A tyrosine on one helix of this Bacteroidota toxin, with a tryptophan from the neighbouring helix nearby, marked the site addressed by a 122-residue nanobody.

Target sequence: MPKYDFLISIKAKEDLQRIWEYTFENWSENQADDYYLSIVNKIEQICDHPFSGIDCDFIRAGYRKAWIKSHVIFYRLASNHTIEIIRILHQKQDVNPDLFL

Starting nanobody: QVQLQESGGGLVQAGGSLRLSCAVSGSISGILFRDWYRQAPGKQRELVASLNAFGIVKYADSVKGRFTITRDNAKNTVYLQMNSLKPEDTAVYYCHAREQSRYNRDYLEKYWGQGTQVTVSS

Backbone model:
């Protein structure tokens, strides 16, 4: 089976950086690295199984979500066997369409 | 294996600038972080700047606005541009890389350069 590649949106890069910085400042570099790596590994798992996430059509058609630790990765399948990582939001964050503009 | 070699350290007057370089050789595809650390005499080694695989940077508060980390993918080189240098910036500066292990994907392997001395005179 062909593996999907991924692209990460500007907002998702900022989300990931914010998660890393928060963990670094409140705990340690090792914990921040571990959390960052877990998110990277989850993205790779999504690329291996693009349909494993839960459908989020209520936000926007074609969006899916998957959990990692305390966060939710929102993504979509784009053309050319590519996953686009849209946002990485805390699981307790109120989710509305404006977060995906 | 990743190998790191720093250059560009030296003696500079306060208010001056230096650019440190770190040549990165070996397999580089798994590197998730490229960092600069520093260690002043009698102090713990501290993070100065970190650049992740997606191009997002973190700076220590003490260097924000004065230091800039960048990379040149064609040369496999990481730079630290240091402007408005202060005597408190005097330290050995270390290039550091953190690579996702090919044997255990949940583990980061860490590599260190030998360090380059930066001395800022008043």
């Amino acid at each position: 089976m062909p593996k999907y590649d991924f692209l990460i949106s500007i907002k998702a890069k900022e989300d990931l950086q914010r998660i890393w910085e928060y963990t670094f400042e409140n705990w340690s570099e090792n914990q921040a690295d571990d959390y960052y790596l877990s998110i990277v590994n989850k993205i790779e798992q999504i690329c291996d199984h693009p349909f494993s996430g839960i459908d989020c059509d209520f936000i926007r058609a074609g969006y899916r979500k998957a959990w990692i630790k305390s966060h939710v990765i929102f993504y979509r399948l784009a053309s050319n066997h590519t996953i686009e990582i849209i946002r990485i939001l805390h699981q307790k964050q109120d989710v509305n369409p404006d977060l995906f503009l | 294996q990743v190998q790191l070699q720093e250059s560009g350290g030296g003696l500079v007057q306060a208010g001056g600038s230096l650019r440190l370089s770190c040549a990165v050789s070996g397999s580089i595809s798994g590197i998730l972080f490229r960092d600069w650390y520093r260690q002043a005499p009698g102090k713990q080694r501290e993070l100065v700047a970190s650049l992740n695989a997606f191009g997002i940077v973190k700076y220590a508060d003490s260097v924000k606005g004065r230091f800039t980390i960048t990379r040149d993918n064609a040369k496999n080189t990481v730079y630290l541009q240091m402007n408005s240098l202060k005597p408190e910036d005097t330290a050995v500066y270390y290039c550091h890389a953190r690579e996702q292990s090919r044997y255990n994907r949940d583990y980061l392997e860490k590599y260190w350069g030998q360090g380059t001395q930066v001395t800022v005179s008043s």

All structures and binding effects were computed, and none was measured. Numbering is sequential along each chain, not an antibody scheme.

That tyrosine was the target's Tyr36. The nanobody's CDR1 and CDR2 lay against it, while CDR3 followed the same helix towards Glu44. Each candidate was made from, and compared with, the best design so far, the parent sequence.

The first candidate changed asparagine 52 to valine and phenylalanine 54 to aspartate in CDR2, and tyrosine 107 to leucine in CDR3. Predicted affinity fell sharply, and no reliable complex emerged. Position 52 had hydrogen bonded to the target's Gln17, and the ring at 54 had rested among Phe6, Ile8, Lys13, Leu16 and Tyr36. A carboxylate would probably suit that mostly hydrophobic pocket poorly, though the three substitutions could not be separated.

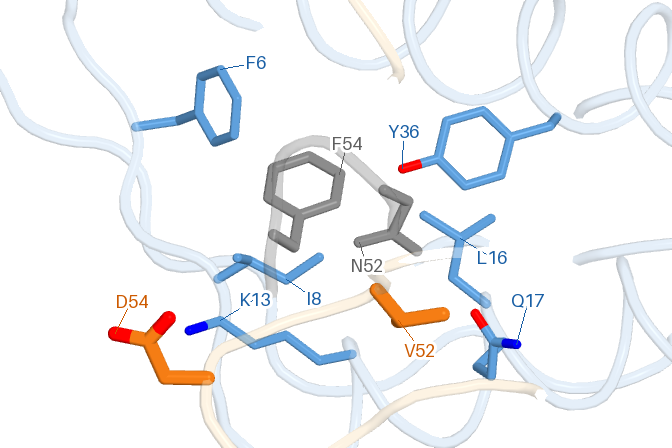
Asparagine 52 to valine and phenylalanine 54 to aspartate, overlaid on the parent pose near Gln17 and Tyr36, with old side chains gray, new ones orange and target residues blue. These views use one predicted model apiece and draw its polar contacts as dashes; some don't hold up in repeat predictions, and the text doesn't count them.

Phenylalanine 54 to leucine, alone, was predicted to bind more weakly. Its pose was uncertain, but the result suggested that the pocket needed more than a smaller hydrophobic side chain.

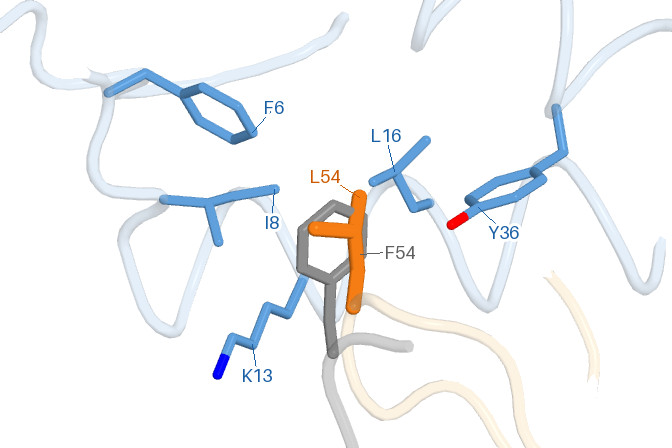
Phenylalanine 54 to leucine among the target's Phe6, Ile8, Leu16 and Tyr36.

With arginine 98 to lysine in CDR3, predicted affinity rose. Both side chains formed salt bridges with the target's Glu29 and Asp33, so the contacts did not explain the gain. Lys98 entered the parent sequence.

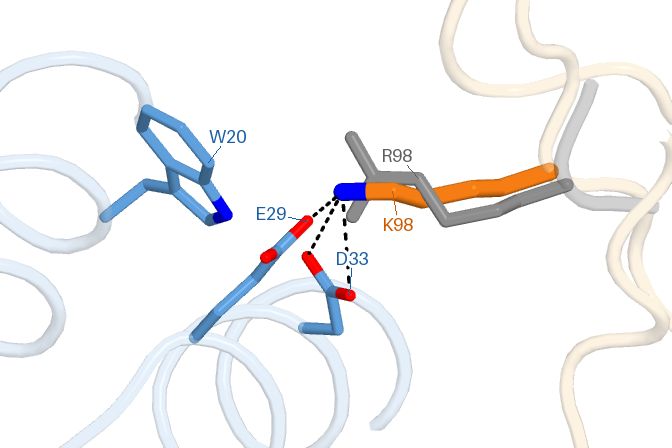
Arginine 98 to lysine beside the target's Glu29 and Asp33.

Lysine 58 to tyrosine, in CDR2, was predicted to bind much more tightly. The lysine had lain against the target's Trp20 and Glu21 and paired with Glu25. Tyrosine gave up that salt bridge but added Phe24 to the packing, so a ring apparently served this aromatic patch better than a charge. It was carried forward.

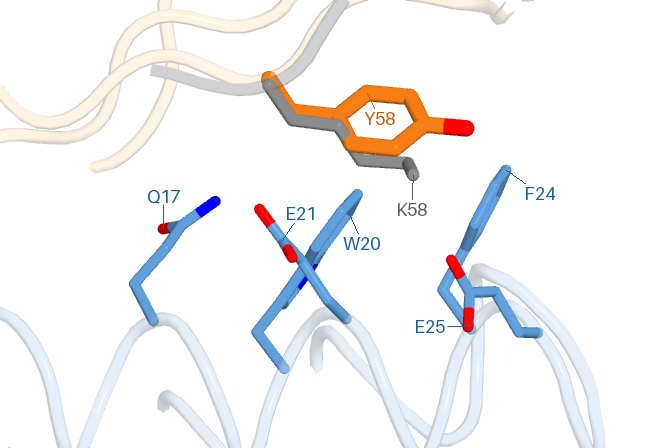
Lysine 58 to tyrosine near the target's Trp20, Glu21, Phe24 and Glu25.

Aspartate 35 to tyrosine in CDR1, with glutamine 100 to tyrosine and aspartate 106 to proline in CDR3, lowered predicted affinity greatly. A like-charge pairing with the target's Glu29 disappeared, and both tyrosines hydrogen bonded to Asp33. However, positions 100 and 106 lost their bonds to Asn41, and the pose shifted, separating the binder's Phe33 from the target's Trp20. Those losses seemed to outweigh the gains.

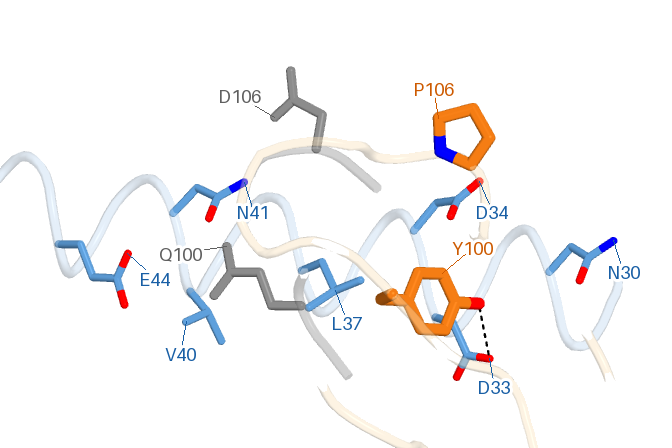
Glutamine 100 to tyrosine and aspartate 106 to proline near the target's Asp33, Leu37 and Asn41.

The next candidate combined phenylalanine 54 to leucine, glutamine 100 to arginine and aspartate 106 to asparagine, and predicted affinity fell. Arg100 added a salt bridge to the target's Glu44, but Asn106 lost the hydrogen bond to Asn41. Leu54 reached only Phe6 and Tyr36 in the pocket, consistent with its poor showing alone.

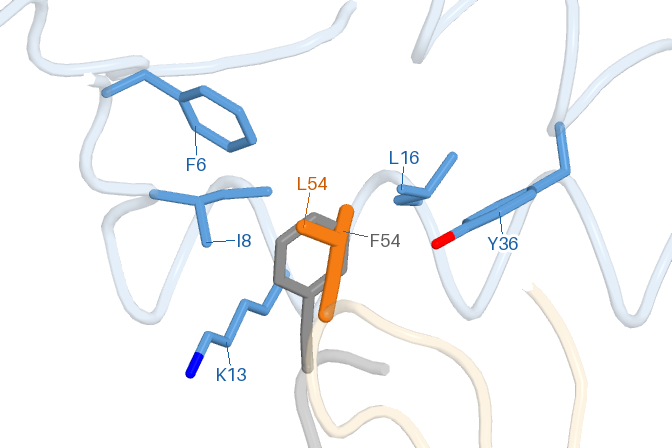
Phenylalanine 54 to leucine with the target's Phe6, Ile8, Lys13, Leu16 and Tyr36.

Arginine 105 to alanine, in CDR3, weakened predicted binding. The backbone still hydrogen bonded to the target's Asn41, which pointed to the lost salt bridge with Glu44 as the cost.

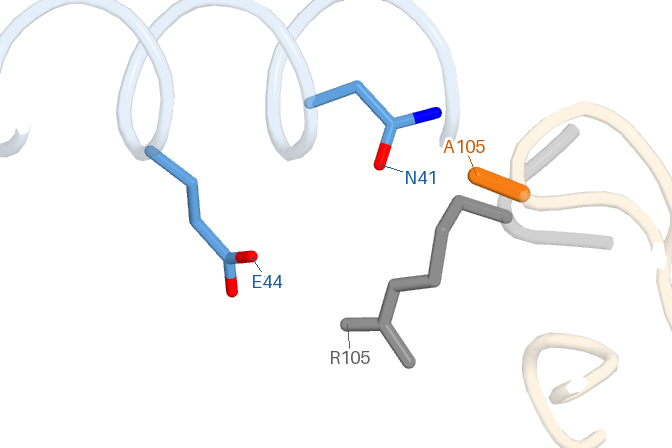
Arginine 105 to alanine opposite the target's Asn41 and Glu44.

For asparagine 52 to glycine, predicted affinity dropped. The asparagine's hydrogen bond to the target's Gln17 and its packing on Tyr36 vanished. Neighbouring loop residues picked up contacts with both but let go of Lys13, evidently an inadequate exchange.

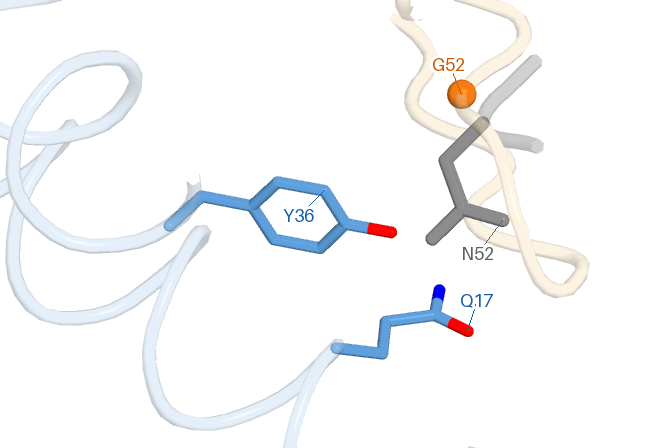
Asparagine 52 to glycine by the target's Gln17 and Tyr36.

Alanine 53 to asparagine and isoleucine 56 to valine in CDR2, with leucine 108 to isoleucine in CDR3, gave a candidate predicted to bind more tightly. Where alanine had only grazed the target's Tyr36, Asn53 formed a hydrogen bond. Val56 still lay on Lys13 and Gln17, Ile108 stayed on Asp33 and Leu37, and the binder's Leu32 newly reached the target's Leu37. No single substitution could be credited, and all three joined the parent sequence.

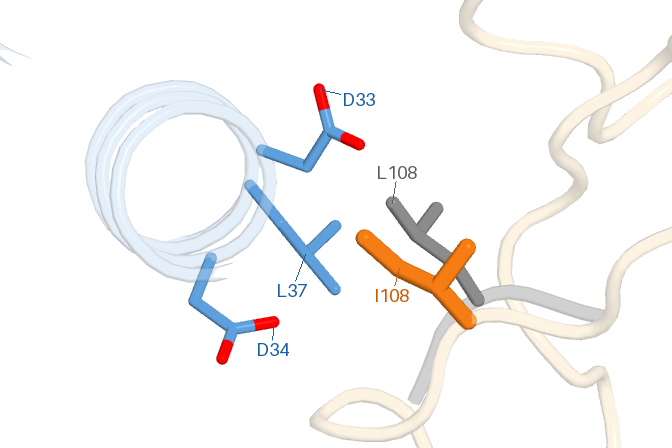
Leucine 108 to isoleucine near the target's Asp33, Asp34 and Leu37.

Phenylalanine 54 to glycine caused a steep fall in predicted affinity. Only glancing contact with the target's Lys13 and Tyr36 remained. Glycine presumably left empty the pocket that leucine had partly filled.

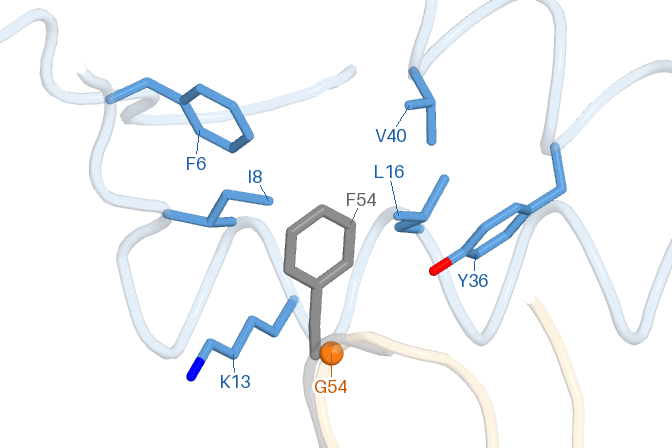
Phenylalanine 54 to glycine among the target's Phe6, Ile8, Leu16 and Tyr36.

Lysine 98 to glutamate was predicted to bind far more weakly, with no dependable pose. The lysine had bridged the target's Glu29 and Asp33, and a third carboxylate there would be expected to repel both.

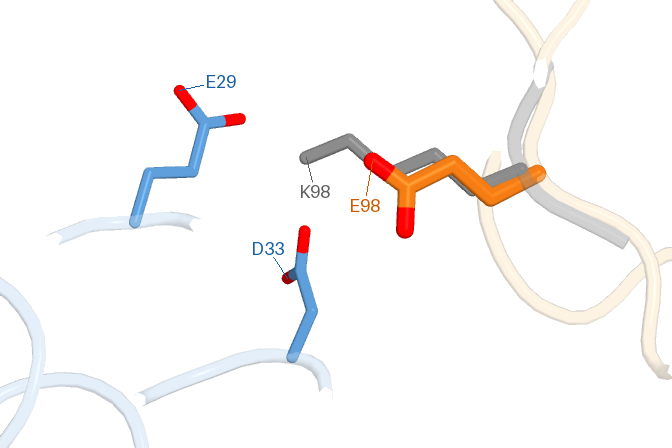
Lysine 98 to glutamate, overlaid on the parent pose beside the target's Glu29 and Asp33.

When phenylalanine 33 to leucine in CDR1 accompanied phenylalanine 54 to leucine and arginine 105 to threonine, predicted affinity plunged. The complex could not be modelled with confidence. The ring at 33 had touched the target's Trp20, Asp33 and Tyr36, but its importance stayed unclear, since changes at the other two positions had already been costly alone.

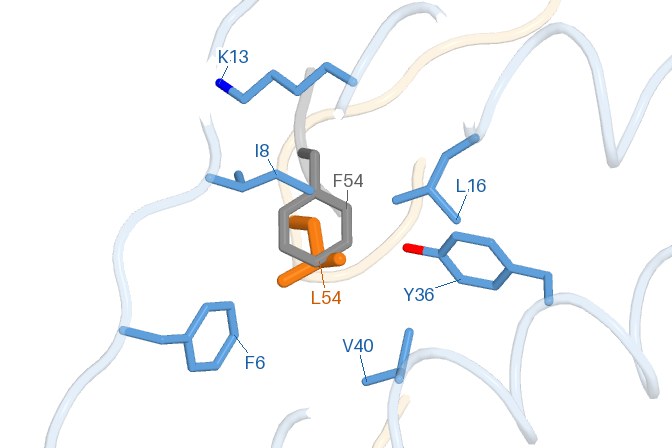
Phenylalanine 54 to leucine near the target's Phe6, Leu16, Tyr36 and Val40.

Valine 56 to histidine left predicted affinity essentially unchanged. Histidine kept the contacts with the target's Lys13 and Gln17 and added Glu14, suggesting room for varied side chains. The parent retained valine.

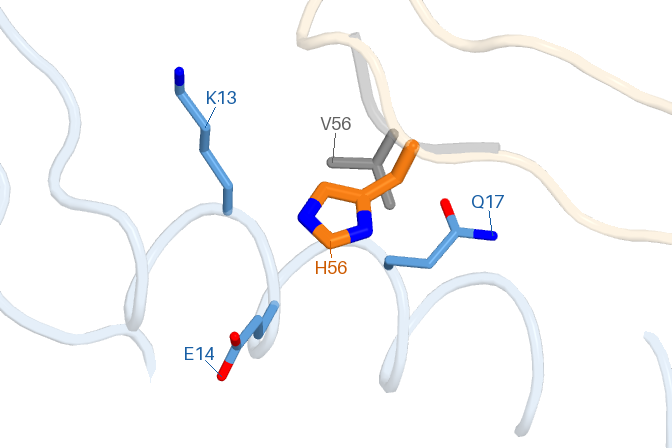
Valine 56 to histidine against the target's Lys13, Glu14 and Gln17.

Asparagine 53 to serine also made little difference to predicted binding. Serine hydrogen bonded to the target's Tyr36 through both side chain and backbone, so either small polar residue seemed adequate. Asparagine stayed.

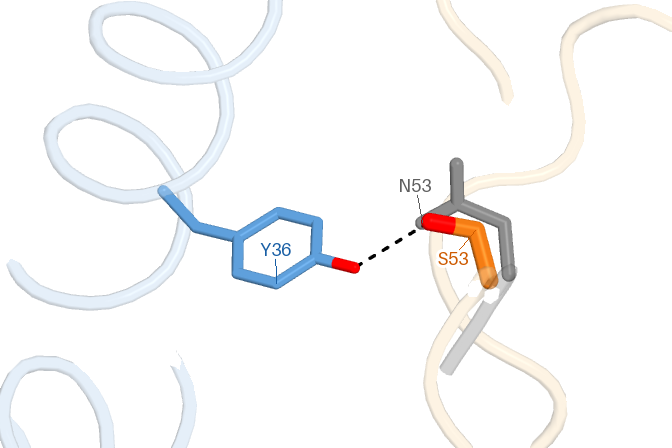
Asparagine 53 to serine beside the target's Tyr36.

With asparagine 52 to glutamate, predicted affinity fell heavily, and the pose became unreliable. In this parent the asparagine hydrogen bonded to the target's Gln17 and Tyr36, in a space that may not have accommodated a longer, charged side chain.

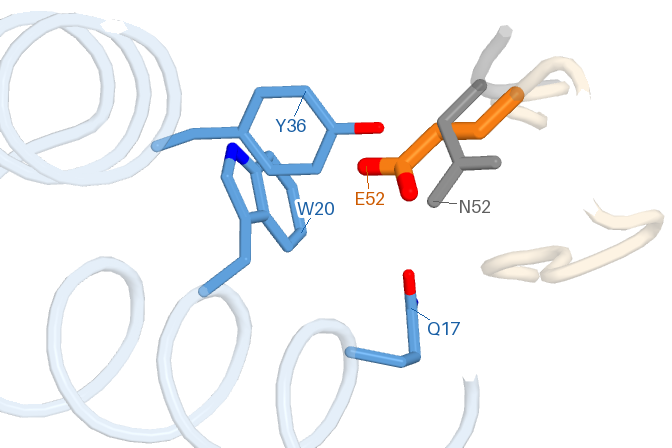
Asparagine 52 to glutamate, overlaid on the parent pose near the target's Gln17, Trp20 and Tyr36.

Asparagine 52 to alanine was predicted to bind more weakly. Alanine still packed against the target's Tyr36 but made neither hydrogen bond. Together with glycine and glutamate, it implied a preference for a compact, neutral side chain able to form those bonds.

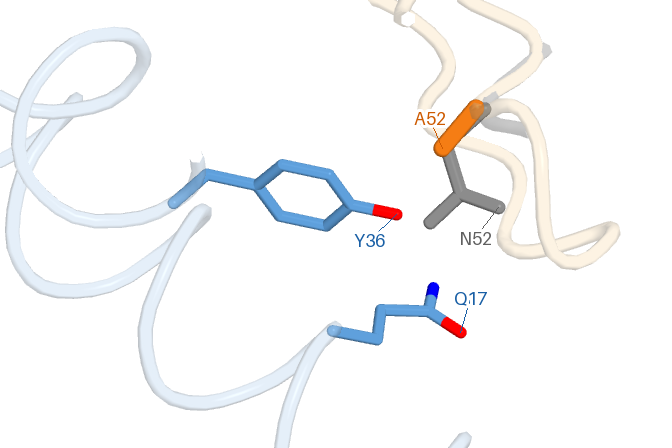
Asparagine 52 to alanine with the target's Gln17 and Tyr36.

Leucine 32 to phenylalanine, in CDR1, reduced predicted affinity markedly. Leucine had touched the target's Tyr36 and Leu37, whereas the ring kept only Tyr36. It may have fitted the helix surface badly, although the contacts hardly accounted for so large a drop.

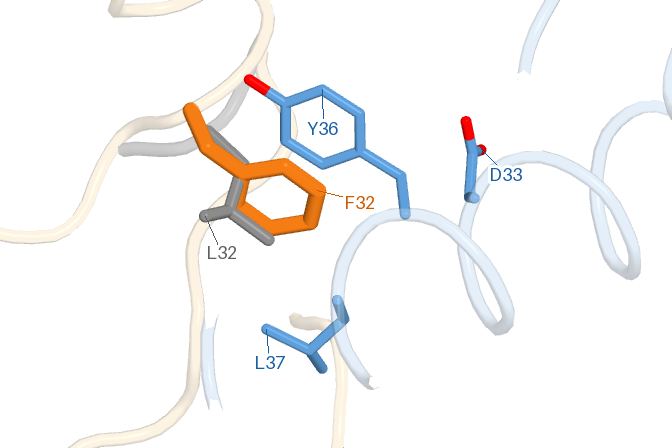
Leucine 32 to phenylalanine near the target's Asp33, Tyr36 and Leu37.

A CDR3 candidate carrying arginine 105 to glutamate, aspartate 106 to serine and tyrosine 107 to tryptophan was predicted to bind much more weakly. The salt bridge to the target's Glu44 and two hydrogen bonds to Asn41 were lost, while tryptophan, like tyrosine, merely brushed Leu37. The loop had apparently lost much of its polar anchoring.

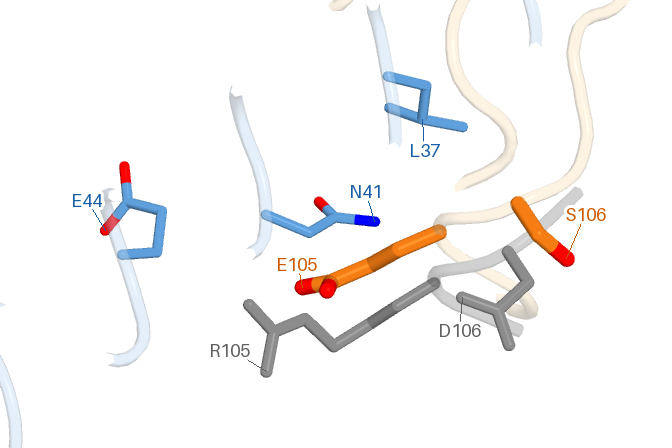
Arginine 105 to glutamate and aspartate 106 to serine near the target's Leu37, Asn41 and Glu44.

Phenylalanine 33 to tyrosine, asparagine 52 to arginine and phenylalanine 54 to arginine together sent predicted affinity far down, leaving no credible pose. All three original residues had packed against the target's Tyr36. Two long cations near Lys13 and the hydrophobic pocket were a plausible cause, though none of these substitutions was tested alone.

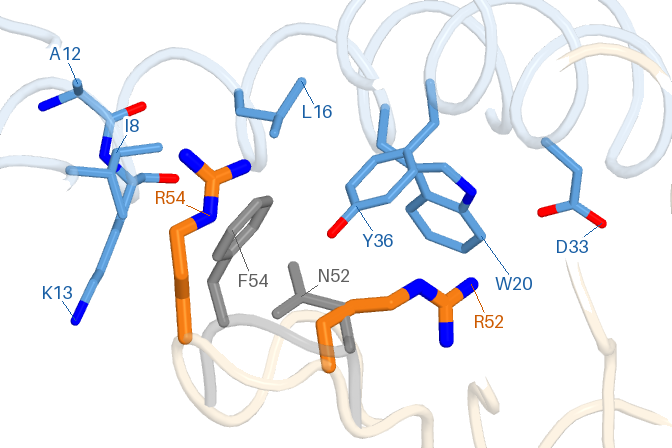
Asparagine 52 to arginine and phenylalanine 54 to arginine, overlaid on the parent pose near the target's Lys13, Leu16 and Tyr36.

The best design carried Asn53, Val56, Tyr58, Lys98 and Ile108. Its interface was modelled confidently, and it was predicted to bind far more tightly than the starting nanobody.

Final nanobody: QVQLQESGGGLVQAGGSLRLSCAVSGSISGILFRDWYRQAPGKQRELVASLNNFGVVYYADSVKGRFTITRDNAKNTVYLQMNSLKPEDTAVYYCHAKEQSRYNRDYIEKYWGQGTQVTVSS

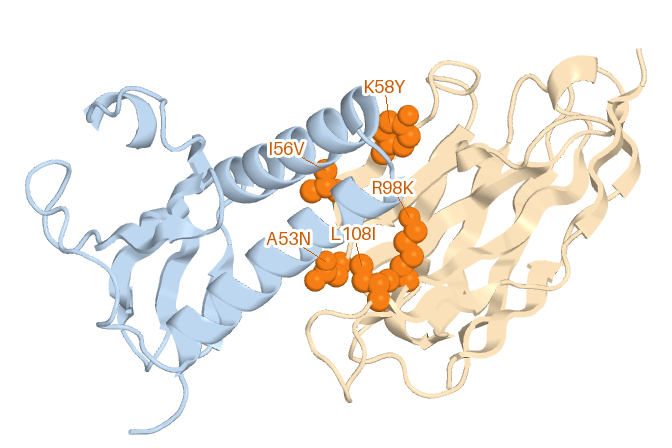
The final complex, with the target pale blue, the binder pale orange and the substituted side chains as orange spheres.

The predictions favored two aromatic anchors on the binder: phenylalanine at 54, in the target's Phe6, Ile8, Leu16 and Tyr36 pocket, and tyrosine at 58, against Trp20 and Phe24. Around the target's Tyr36, they favored leucine at 32 and asparagine at 52, with phenylalanine at 33 retained but never varied alone. Position 53 accepted asparagine or serine, and 56 valine or histidine. In CDR3 they preferred lysine at 98, facing the target's Glu29 and Asp33, and arginine at 105, facing Glu44, with hydrogen bonds to Asn41 preserved. They argued against shrinking the side chain at 54, replacing the amide at 52, putting a ring at 32, or placing acidic residues opposite the target's carboxylates at binder positions 98 and 105.